# Reading a minibinder's interface, mutation by mutation

The starting design is a helical minibinder of 72 residues that lays its third helix against the target, an asparagine synthetase domain-containing protein from Nitrososphaerota. Every structure and binding outcome here is a computed prediction, not a measurement.

Target sequence: MRPRLSIVTSLGPDSQDLKYAKDIAKKYSDNHVECVVDFDEIIKVVPKIIKTFKTFDPLEIRNSSVIFFGIKEARHSGYRSIVTGDGADELFAGYNYLQRYFGDLKKLQMILDNLWKIMRFSSIKIGKELEVKVNTPYLEKPLYDLAISMDITEKVGHHKDKNWGKFVLRKAFAKELGTIVWRTKMALEQGSGFEQISNKFYRLIDDEEFAKESNIVAHEKVKVRDKEHLYYYRIYKSLFGSPINEICNSPRCSFCSAPLTYPRYCYTCGAFPPR

Starting binder sequence: SEEDERMTRSELFDSLMDEIDDFLETVTDPDIREIVESYQLMGFRHAPMGKHELLQVKARVRALQAQDERNR

The predicted pose of the binder on its target:
Amino acid sequence: MRPRLSIVTSLGPDSQDLKYAKDIAKKYSDNHVECVVDFDEIIKVVPKIIKTFKTFDPLEIRNSSVIFFGIKEARHSGYRSIVTGDGADELFAGYNYLQRYFGDLKKLQMILDNLWKIMRFSSIKIGKELEVKVNTPYLEKPLYDLAISMDITEKVGHHKDKNWGKFVLRKAFAKELGTIVWRTKMALEQGSGFEQISNKFYRLIDDEEFAKESNIVAHEKVKVRDKEHLYYYRIYKSLFGSPINEICNSPRCSFCSAPLTYPRYCYTCGAFPPR
Amino acid sequence: SEEDERMTRSELFDSLMDEIDDFLETVTDPDIREIVESYQLMGFRHAPMGKHELLQVKARVRALQAQDERNR
Repeated sequence: MRPRLSIVTSLGPDSQDLKYAKDIAKKYSDNHVECVVDFDEIIKVVPKIIKTFKTFDPLEIRNSSVIFFGIKEARHSGYRSIVTGDGADELFAGYNYLQRYFGDLKKLQMILDNLWKIMRFSSIKIGKELEVKVNTPYLEKPLYDLAISMDITEKVGHHKDKNWGKFVLRKAFAKELGTIVWRTKMALEQGSGFEQISNKFYRLIDDEEFAKESNIVAHEKVKVRDKEHLYYYRIYKSLFGSPINEICNSPRCSFCSAPLTYPRYCYTCGAFPPR
Repeated sequence: SEEDERMTRSELFDSLMDEIDDFLETVTDPDIREIVESYQLMGFRHAPMGKHELLQVKARVRALQAQDERNR
């Protein structure tokens, strides 16, 4: 039987809202691995990420690159199946910034409901690409049913409880085997890792080139926000063409003209909102 | 602003969320309200956002605030 592996990848200071997933990693993991990713490695996988998700959204690409290298490291270490904390923050009010709304439970519940509508969980598609089964216990019936059955006051009351995550997962999976809890942490993320990555794109495209090409792509109804965004759009366009050429019956994003599948978020260019 | 640019990423995020929440208490234009409500949800994007994205959103929120005041 292979040792269980826990991989932590992070793109910056994380909230305390994932402490229960961290507690599980400590309990069920034989090993803890930090995955360090540099710019050159990220650049090599960017075209695959853009193709997989049909997007040039910089935030999706950054996030999915972190997930990609975490799952790749799990596979390199011999694991064909991992467990993630996907959905925990949305179901249990785990994002640290949500604490600002703990005094207004009606608003907090509305925010959680809207977060659930927006969320896409990239790890499953990436797992398929890397031939790793990604198990998402927070999206499966035991934990999902528990989360739906909890009143919002319980979620708020347990947010600071260091043992809550262990209790919730133990209660939901009392009959299942302990599994590897996977979390990934990118060493570049000590408060500014994505800024350093973005700064390297500023070296690849000078200001004159950016100004000229931004004007050219504006004629095809695409607004790029910065050099990183332009870099991703070049790749997107080479794979899929301009988004305005897609036939659609739905409204279009004001920033890139792609068809909208959701009115508040353009999954194609990252506009949020898309107007 | 120079003050905003001196903040850490975490401080900048908290400042931005304060501005969004405060604006939602006073906004009068329903189209602007809808845009600002979408920004209120952006916390799910917190991990991949850098300071320059946060500064761009902050500038947009301030522009919307000025626009709402003109529309009154």

On binder helix 3, L41 and F44 meet a largely hydrophobic target surface that includes I111, L115, I118 and F272, while the binder's R45 pairs with target D57. Helix 2 presents D18 and D21 to target R100, and helix 4 presents E53 to target R62.

Each variant mutates the incumbent, the best binder so far, and is compared with it.

## 1. D21->F and L41->F

Is it true that D21->F with L41->F would leave binding unaffected? No, predicted binding drops sharply, and the starting design stays.

The binder's D21 forms a salt bridge with target R100 and a hydrogen bond with target Y101, while its L41 rests against target I111, N114 and F272. Phenylalanine cannot replace those polar bonds and may be too bulky at 41. The variant has no reliably modelled pose, so both explanations are inferences.

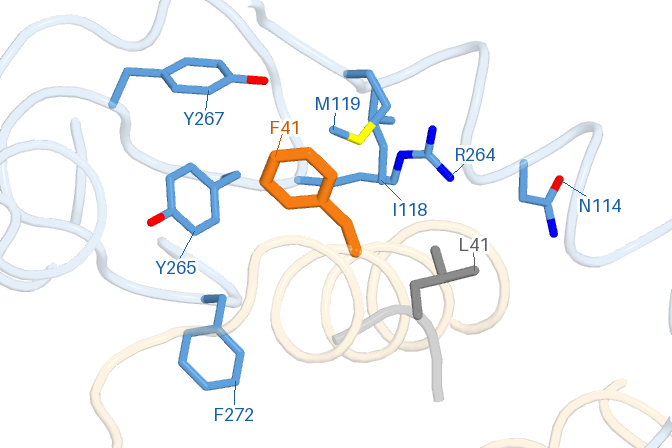
L41->F beside target N114, I118 and F272, with the old side chain gray, the new one orange and target residues blue. Here and below, any dashes link polar atoms that lie close in one sampled model; the text follows the consensus of the predictions, so the two can differ.

## 2. H46->G

Where does the H46->G variant stand relative to the incumbent? It falls behind in predicted binding and is dropped.

H46, on binder helix 3, has no steady target partner, and glycine only grazes target Y95. New salt bridges appear elsewhere, but binder Q40 and M49 lose their packing against target Y101 and L59. Glycine's flexibility may loosen the helix.

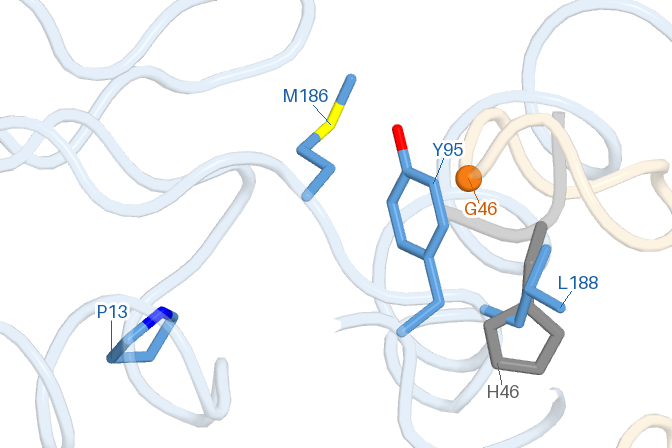
H46->G with target P13, Y95, M186 and L188.

## 3. I35->M and F44->L

Does I35->M with F44->L sacrifice binding strength? Yes, the predicted loss is large, and the incumbent stays.

Both sit on binder helix 3. Methionine gives up isoleucine's contact with target P273. Phenylalanine lies among target Y95, L115, I118 and F272, whereas leucine, in a shifted pose, meets target Y97, Y101 and I111. The aromatic ring may help seat the helix, though neither mutation is tested alone.

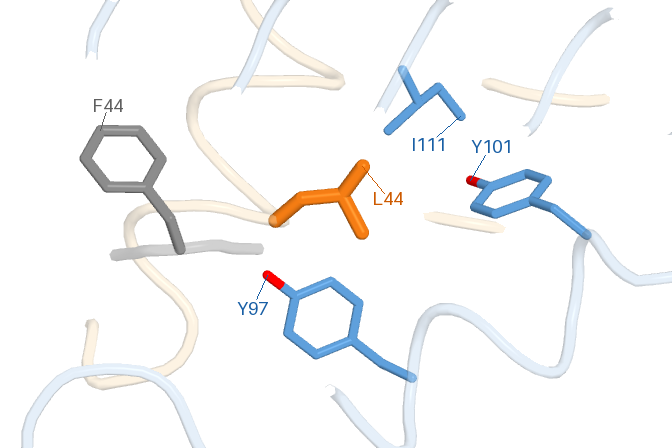
F44->L with target Y97, Y101 and I111, the old binder laid onto the new pose.

## 4. S38->M and G43->Y

Is S38->M with G43->Y an upgrade or a downgrade for binding? It is a predicted downgrade, and neither mutation is kept.

On binder helix 3, serine touches target F272 and P273, while methionine reaches target I118, R264 and F272. Tyrosine, like the glycine it replaces, merely brushes target Y97. The added bulk may displace neighbours, since binder L41 leaves target I111 and binder E34 trades target R275 for R264.

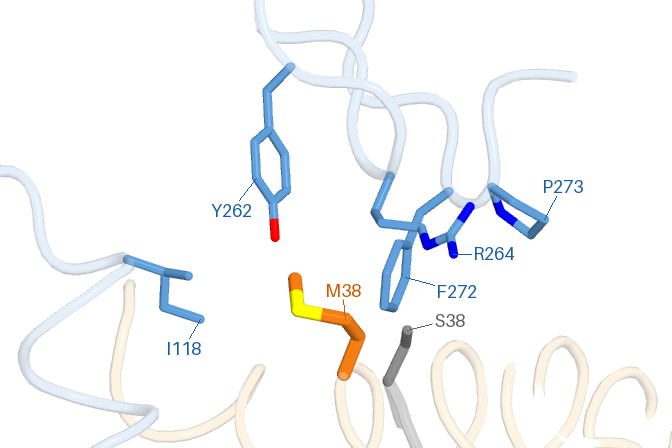
S38->M with target I118, Y262, R264, F272 and P273.

## 5. D14->F and D18->H

Would D14->F with D18->H hurt the binder's grip? Yes, the modelled grip is far weaker, so the incumbent remains.

On binder helix 2, D14 skims target R100 and D18 forms a salt bridge with it. The variant cannot be placed with confidence. Removing negative charge beside an arginine is a plausible cause, but the mutations' effects cannot be separated.

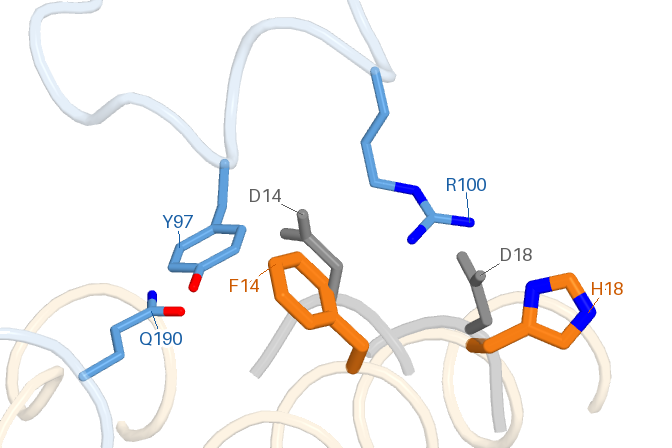
D14->F and D18->H with target Y97, R100 and Q190.

## 6. G50->A

True or false: the G50->A variant and the incumbent bind about equally? False; the variant is predicted to bind better and becomes the incumbent.

In the binder loop between helices 3 and 4, glycine makes only glancing contact with target R62 and E195. Alanine settles against E195. Its methyl group may help by adding packing, restraining the loop, or both.

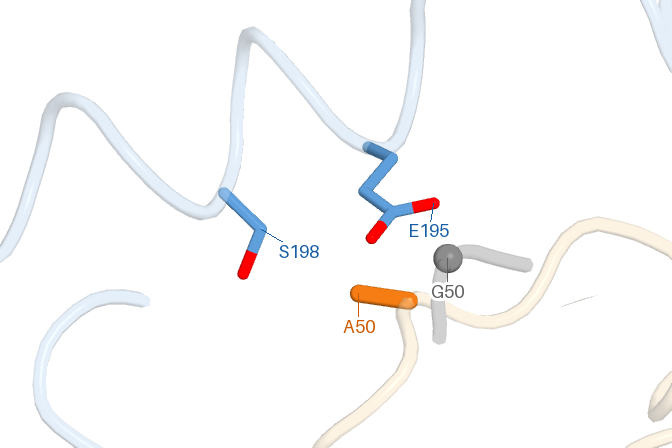
G50->A with target E195 and S198.

## 7. P48->K

Would P48->K leave binding unaffected? No, computed binding drops, and the incumbent stays.

At the end of binder helix 3, proline lies against target L59 and F194. Lysine meets target Q190 instead, and the pose shifts: binder I35 and S38 leave target P273, and binder E34 loses its salt bridge to target R275. The cost may come from this wider rearrangement.

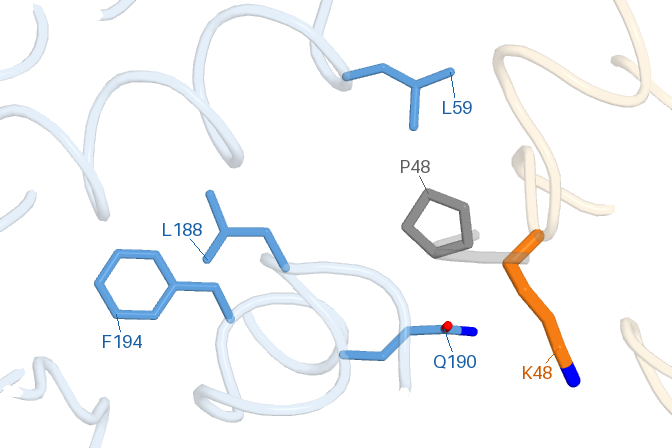
P48->K with target L59, L188, Q190 and F194.

## 8. M42->L and A47->I

Where does M42->L with A47->I stand against the incumbent? It is far behind in predicted binding and is discarded.

On binder helix 3, M42 leans on target F272 and A47 scarcely reaches target L188. Branched side chains may fit poorly where a flexible methionine and a small alanine sit, but no dependable pose emerges to show which mutation matters.

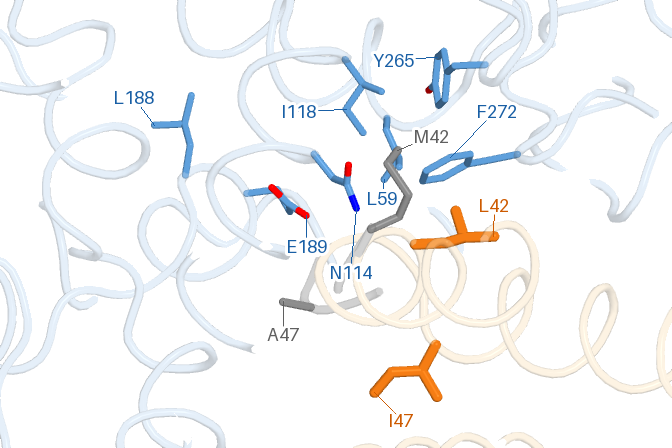
M42->L and A47->I with target residues including I118, L188, E189 and F272.

## 9. D21->E and E34->K

Does D21->E with E34->K cost binding strength? Yes, predicted strength falls steeply, and neither is kept.

Binder D21 bonds to target R100 and Y101, and binder E34 pairs with target R275. Glutamate at 21 keeps the charge but lengthens the reach, while lysine at 34 puts a positive charge near arginine. Either could disturb binding, and the variant's pose is too uncertain to decide.

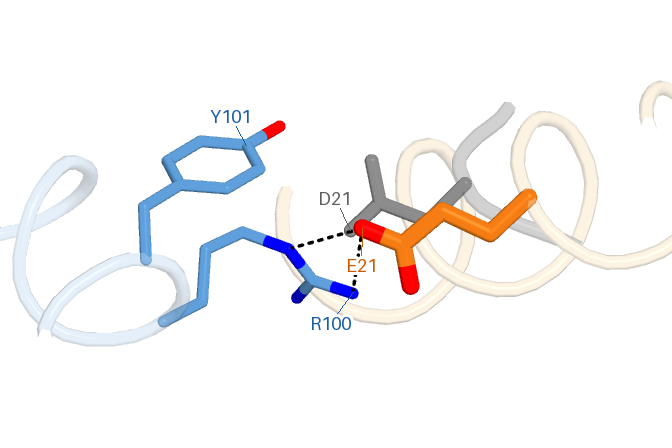
D21->E with target R100 and Y101.

## 10. S38->N and P48->K

Is the variant with S38->N and P48->K an upgrade or a downgrade? It is an upgrade in predicted binding, and both mutations join G50->A in the incumbent.

Binder position 38 moves from target P273 to R264. Lysine at 48 loses proline's contact with target L59 but keeps F194, and binder L41 gains target L115. Since P48->K alone is unfavourable on the same incumbent, S38->N makes the difference here, perhaps by steadying the pose. Whether lysine helps alongside it is untested.

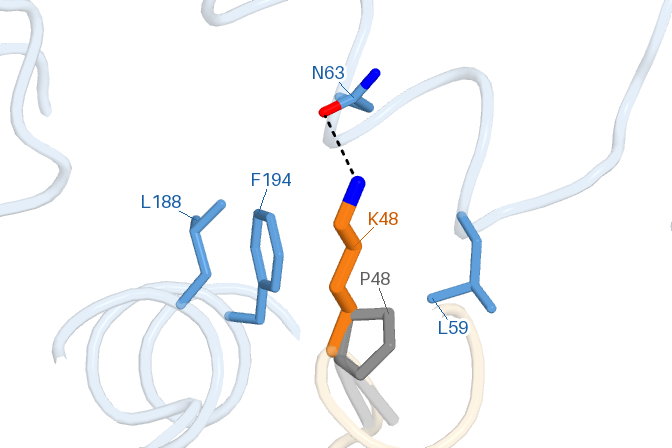
P48->K with target L59, N63, L188 and F194.

## 11. D18->Y

Would D18->Y weaken the binder's grip? Yes, it is predicted to weaken it greatly, so aspartate stays.

Tyrosine still lies against target R100 but cannot form aspartate's salt bridge. Binder L41 also loses its contacts with target Y97 and I111. This single mutation suggests that helix 2 needs a complementary charge here, for which an aromatic ring is a poor substitute.

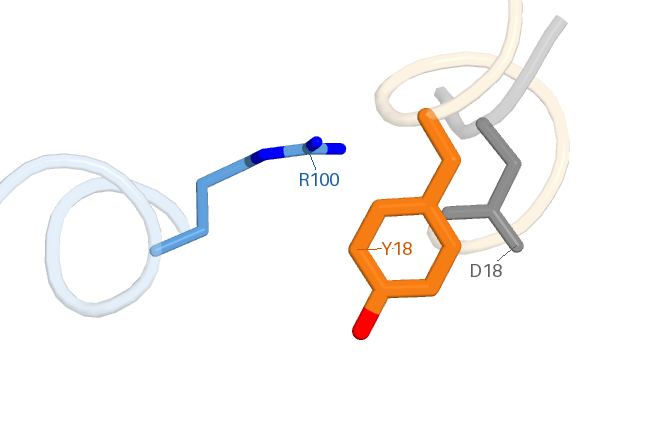
D18->Y with target R100.

## 12. R9->Q and A47->M

True or false: R9->Q with A47->M binds about as well as the incumbent? False; it is predicted to bind far worse and is set aside.

R9, on binder helix 2, lies along target Q190 and G191 and hydrogen-bonds to the Q190 backbone. The shorter glutamine only grazes target L188. Binder position 47 switches from target E189 to Y97, while binder L41 loses target Y97 and I111. This pair alone cannot show which mutation is responsible.

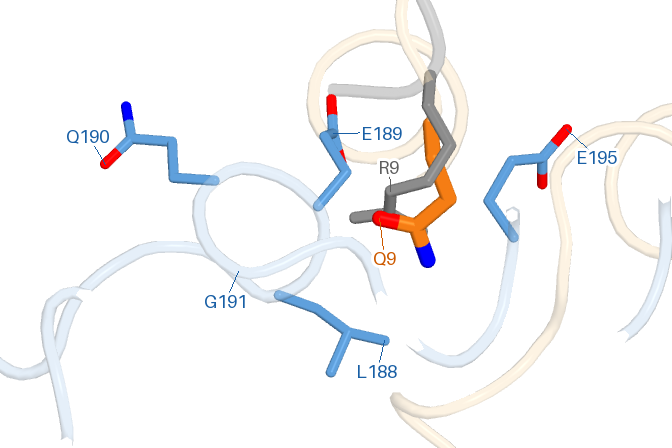
R9->Q with target L188, E189, Q190, G191 and E195.

## 13. D31->E and H46->L

Is it true that D31->E with H46->L would leave binding unchanged? No, predicted binding rises, and both enter the incumbent.

On binder helix 3, position 31 goes from no steady contact to brushing target R275. Leucine at 46 rests on target F272, as histidine does by this stage, and may suit that nonpolar ring better. Binder M17 and N38 gain hydrogen bonds with target R100 and R264, respectively, although binder L41 loses some contacts. Neither mutation can take the credit alone.

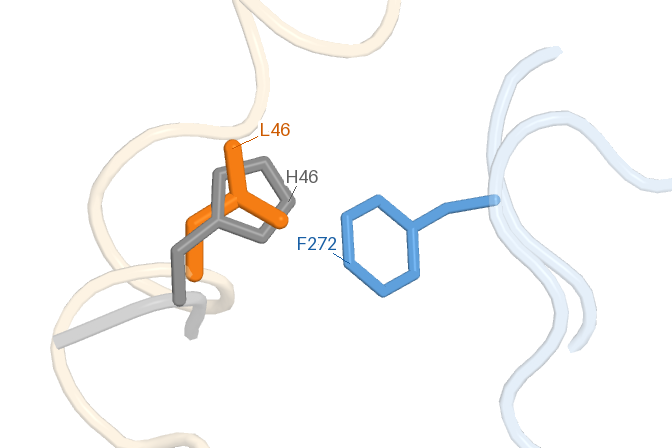
H46->L with target F272.

## 14. A50->S

How does the A50->S variant compare with the incumbent? It is about level in predicted binding, and alanine stays.

In this binder loop, alanine now only skims target R62. Serine settles against target F194, while binder H52 loses its hydrogen bond to target D226. The gain and loss may offset each other.

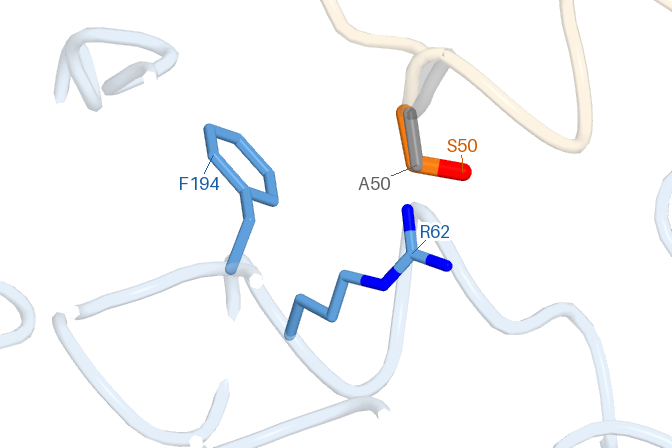
A50->S with target R62 and F194.

## 15. A47->M

Does A47->M sacrifice binding strength? No, computed strength is roughly preserved, though the mutation is not adopted.

Alanine has no steady partner in this incumbent. Methionine reaches target Y95 and Y97, while binder M17 loses its backbone hydrogen bond to target R100. This tolerance points toward R9->Q as the problem in variant 12, but only tentatively, because the incumbent has changed.

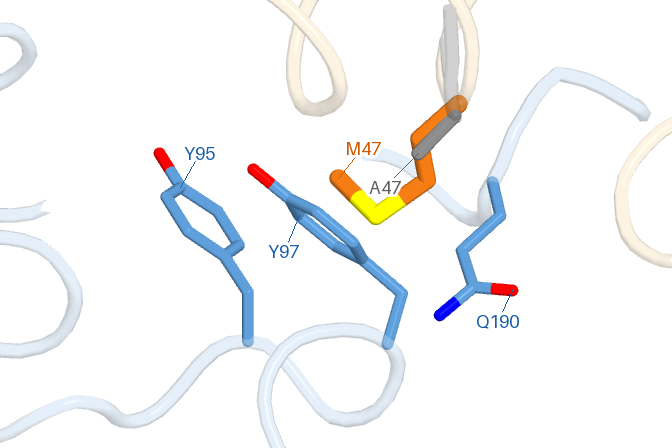
A47->M with target Y95, Y97 and Q190.

## 16. E53->Q and R60->W

For binding, is E53->Q with R60->W an upgrade or a downgrade? It is a large predicted downgrade, and the incumbent holds.

On binder helix 4, glutamine gives up the salt bridge with target R62 and hardly reaches target R225. Tryptophan exchanges arginine's hydrogen bond to the target R275 backbone for packing against target F255 and P273. The lost polar bonds may together outweigh both the new packing and any relief of repulsion near target D226.

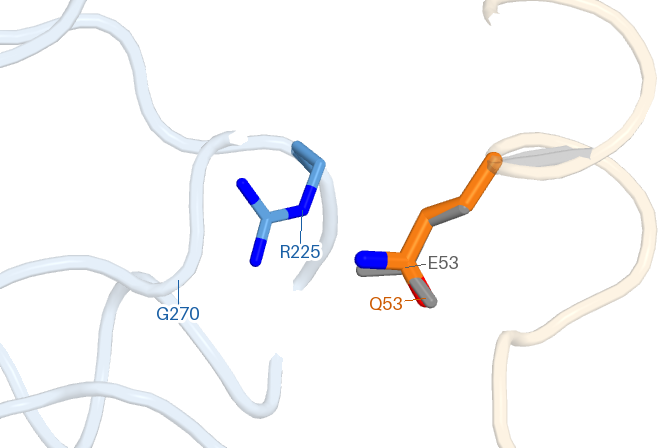
E53->Q with target R225 and G270, the old binder laid onto the new pose.

## The final design

The overall best is variant 13, which carries D31->E, S38->N, H46->L, P48->K and G50->A. It is predicted to bind far better than the start, with a confidently modelled interface.

Final binder sequence: SEEDERMTRSELFDSLMDEIDDFLETVTDPEIREIVENYQLMGFRLAKMAKHELLQVKARVRALQAQDERNR

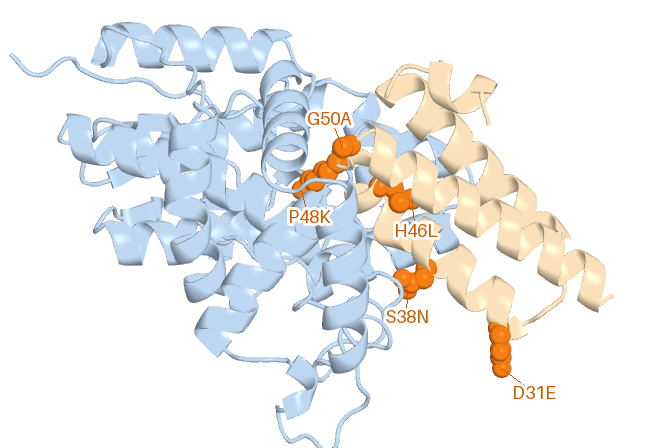
The whole final complex, with the target pale blue, the binder pale orange and side chains that differ from the start as orange spheres.

## What this target wants from a binder

The predictions favor a hydrophobic centre on binder helix 3. There, L41 meets target M110 and I111, aromatic F44 sits among target Y95, Y97, L115 and I118, and binder Y39, M42 and L46 gather around target F272. At binder position 38 they favor asparagine, at least alongside K48, where it hydrogen-bonds to the target R264 backbone. A small alanine or serine suits binder position 50.

Around that centre, the favored design matches charges: binder D18 and D21 face target R100, and binder E34, R45 and E53 face target R275, D57 and R62, respectively. Of these, only the acid at 18 is tested by a single mutation.

The predictions argue against tyrosine at binder position 18, glycine at 46, and lysine at 48 without asparagine at 38. Paired mutations also counsel caution in reshaping the hydrophobic centre or removing the polar bonds around it. Bulk alone is no guide, since larger side chains often find new contacts without improving predicted binding.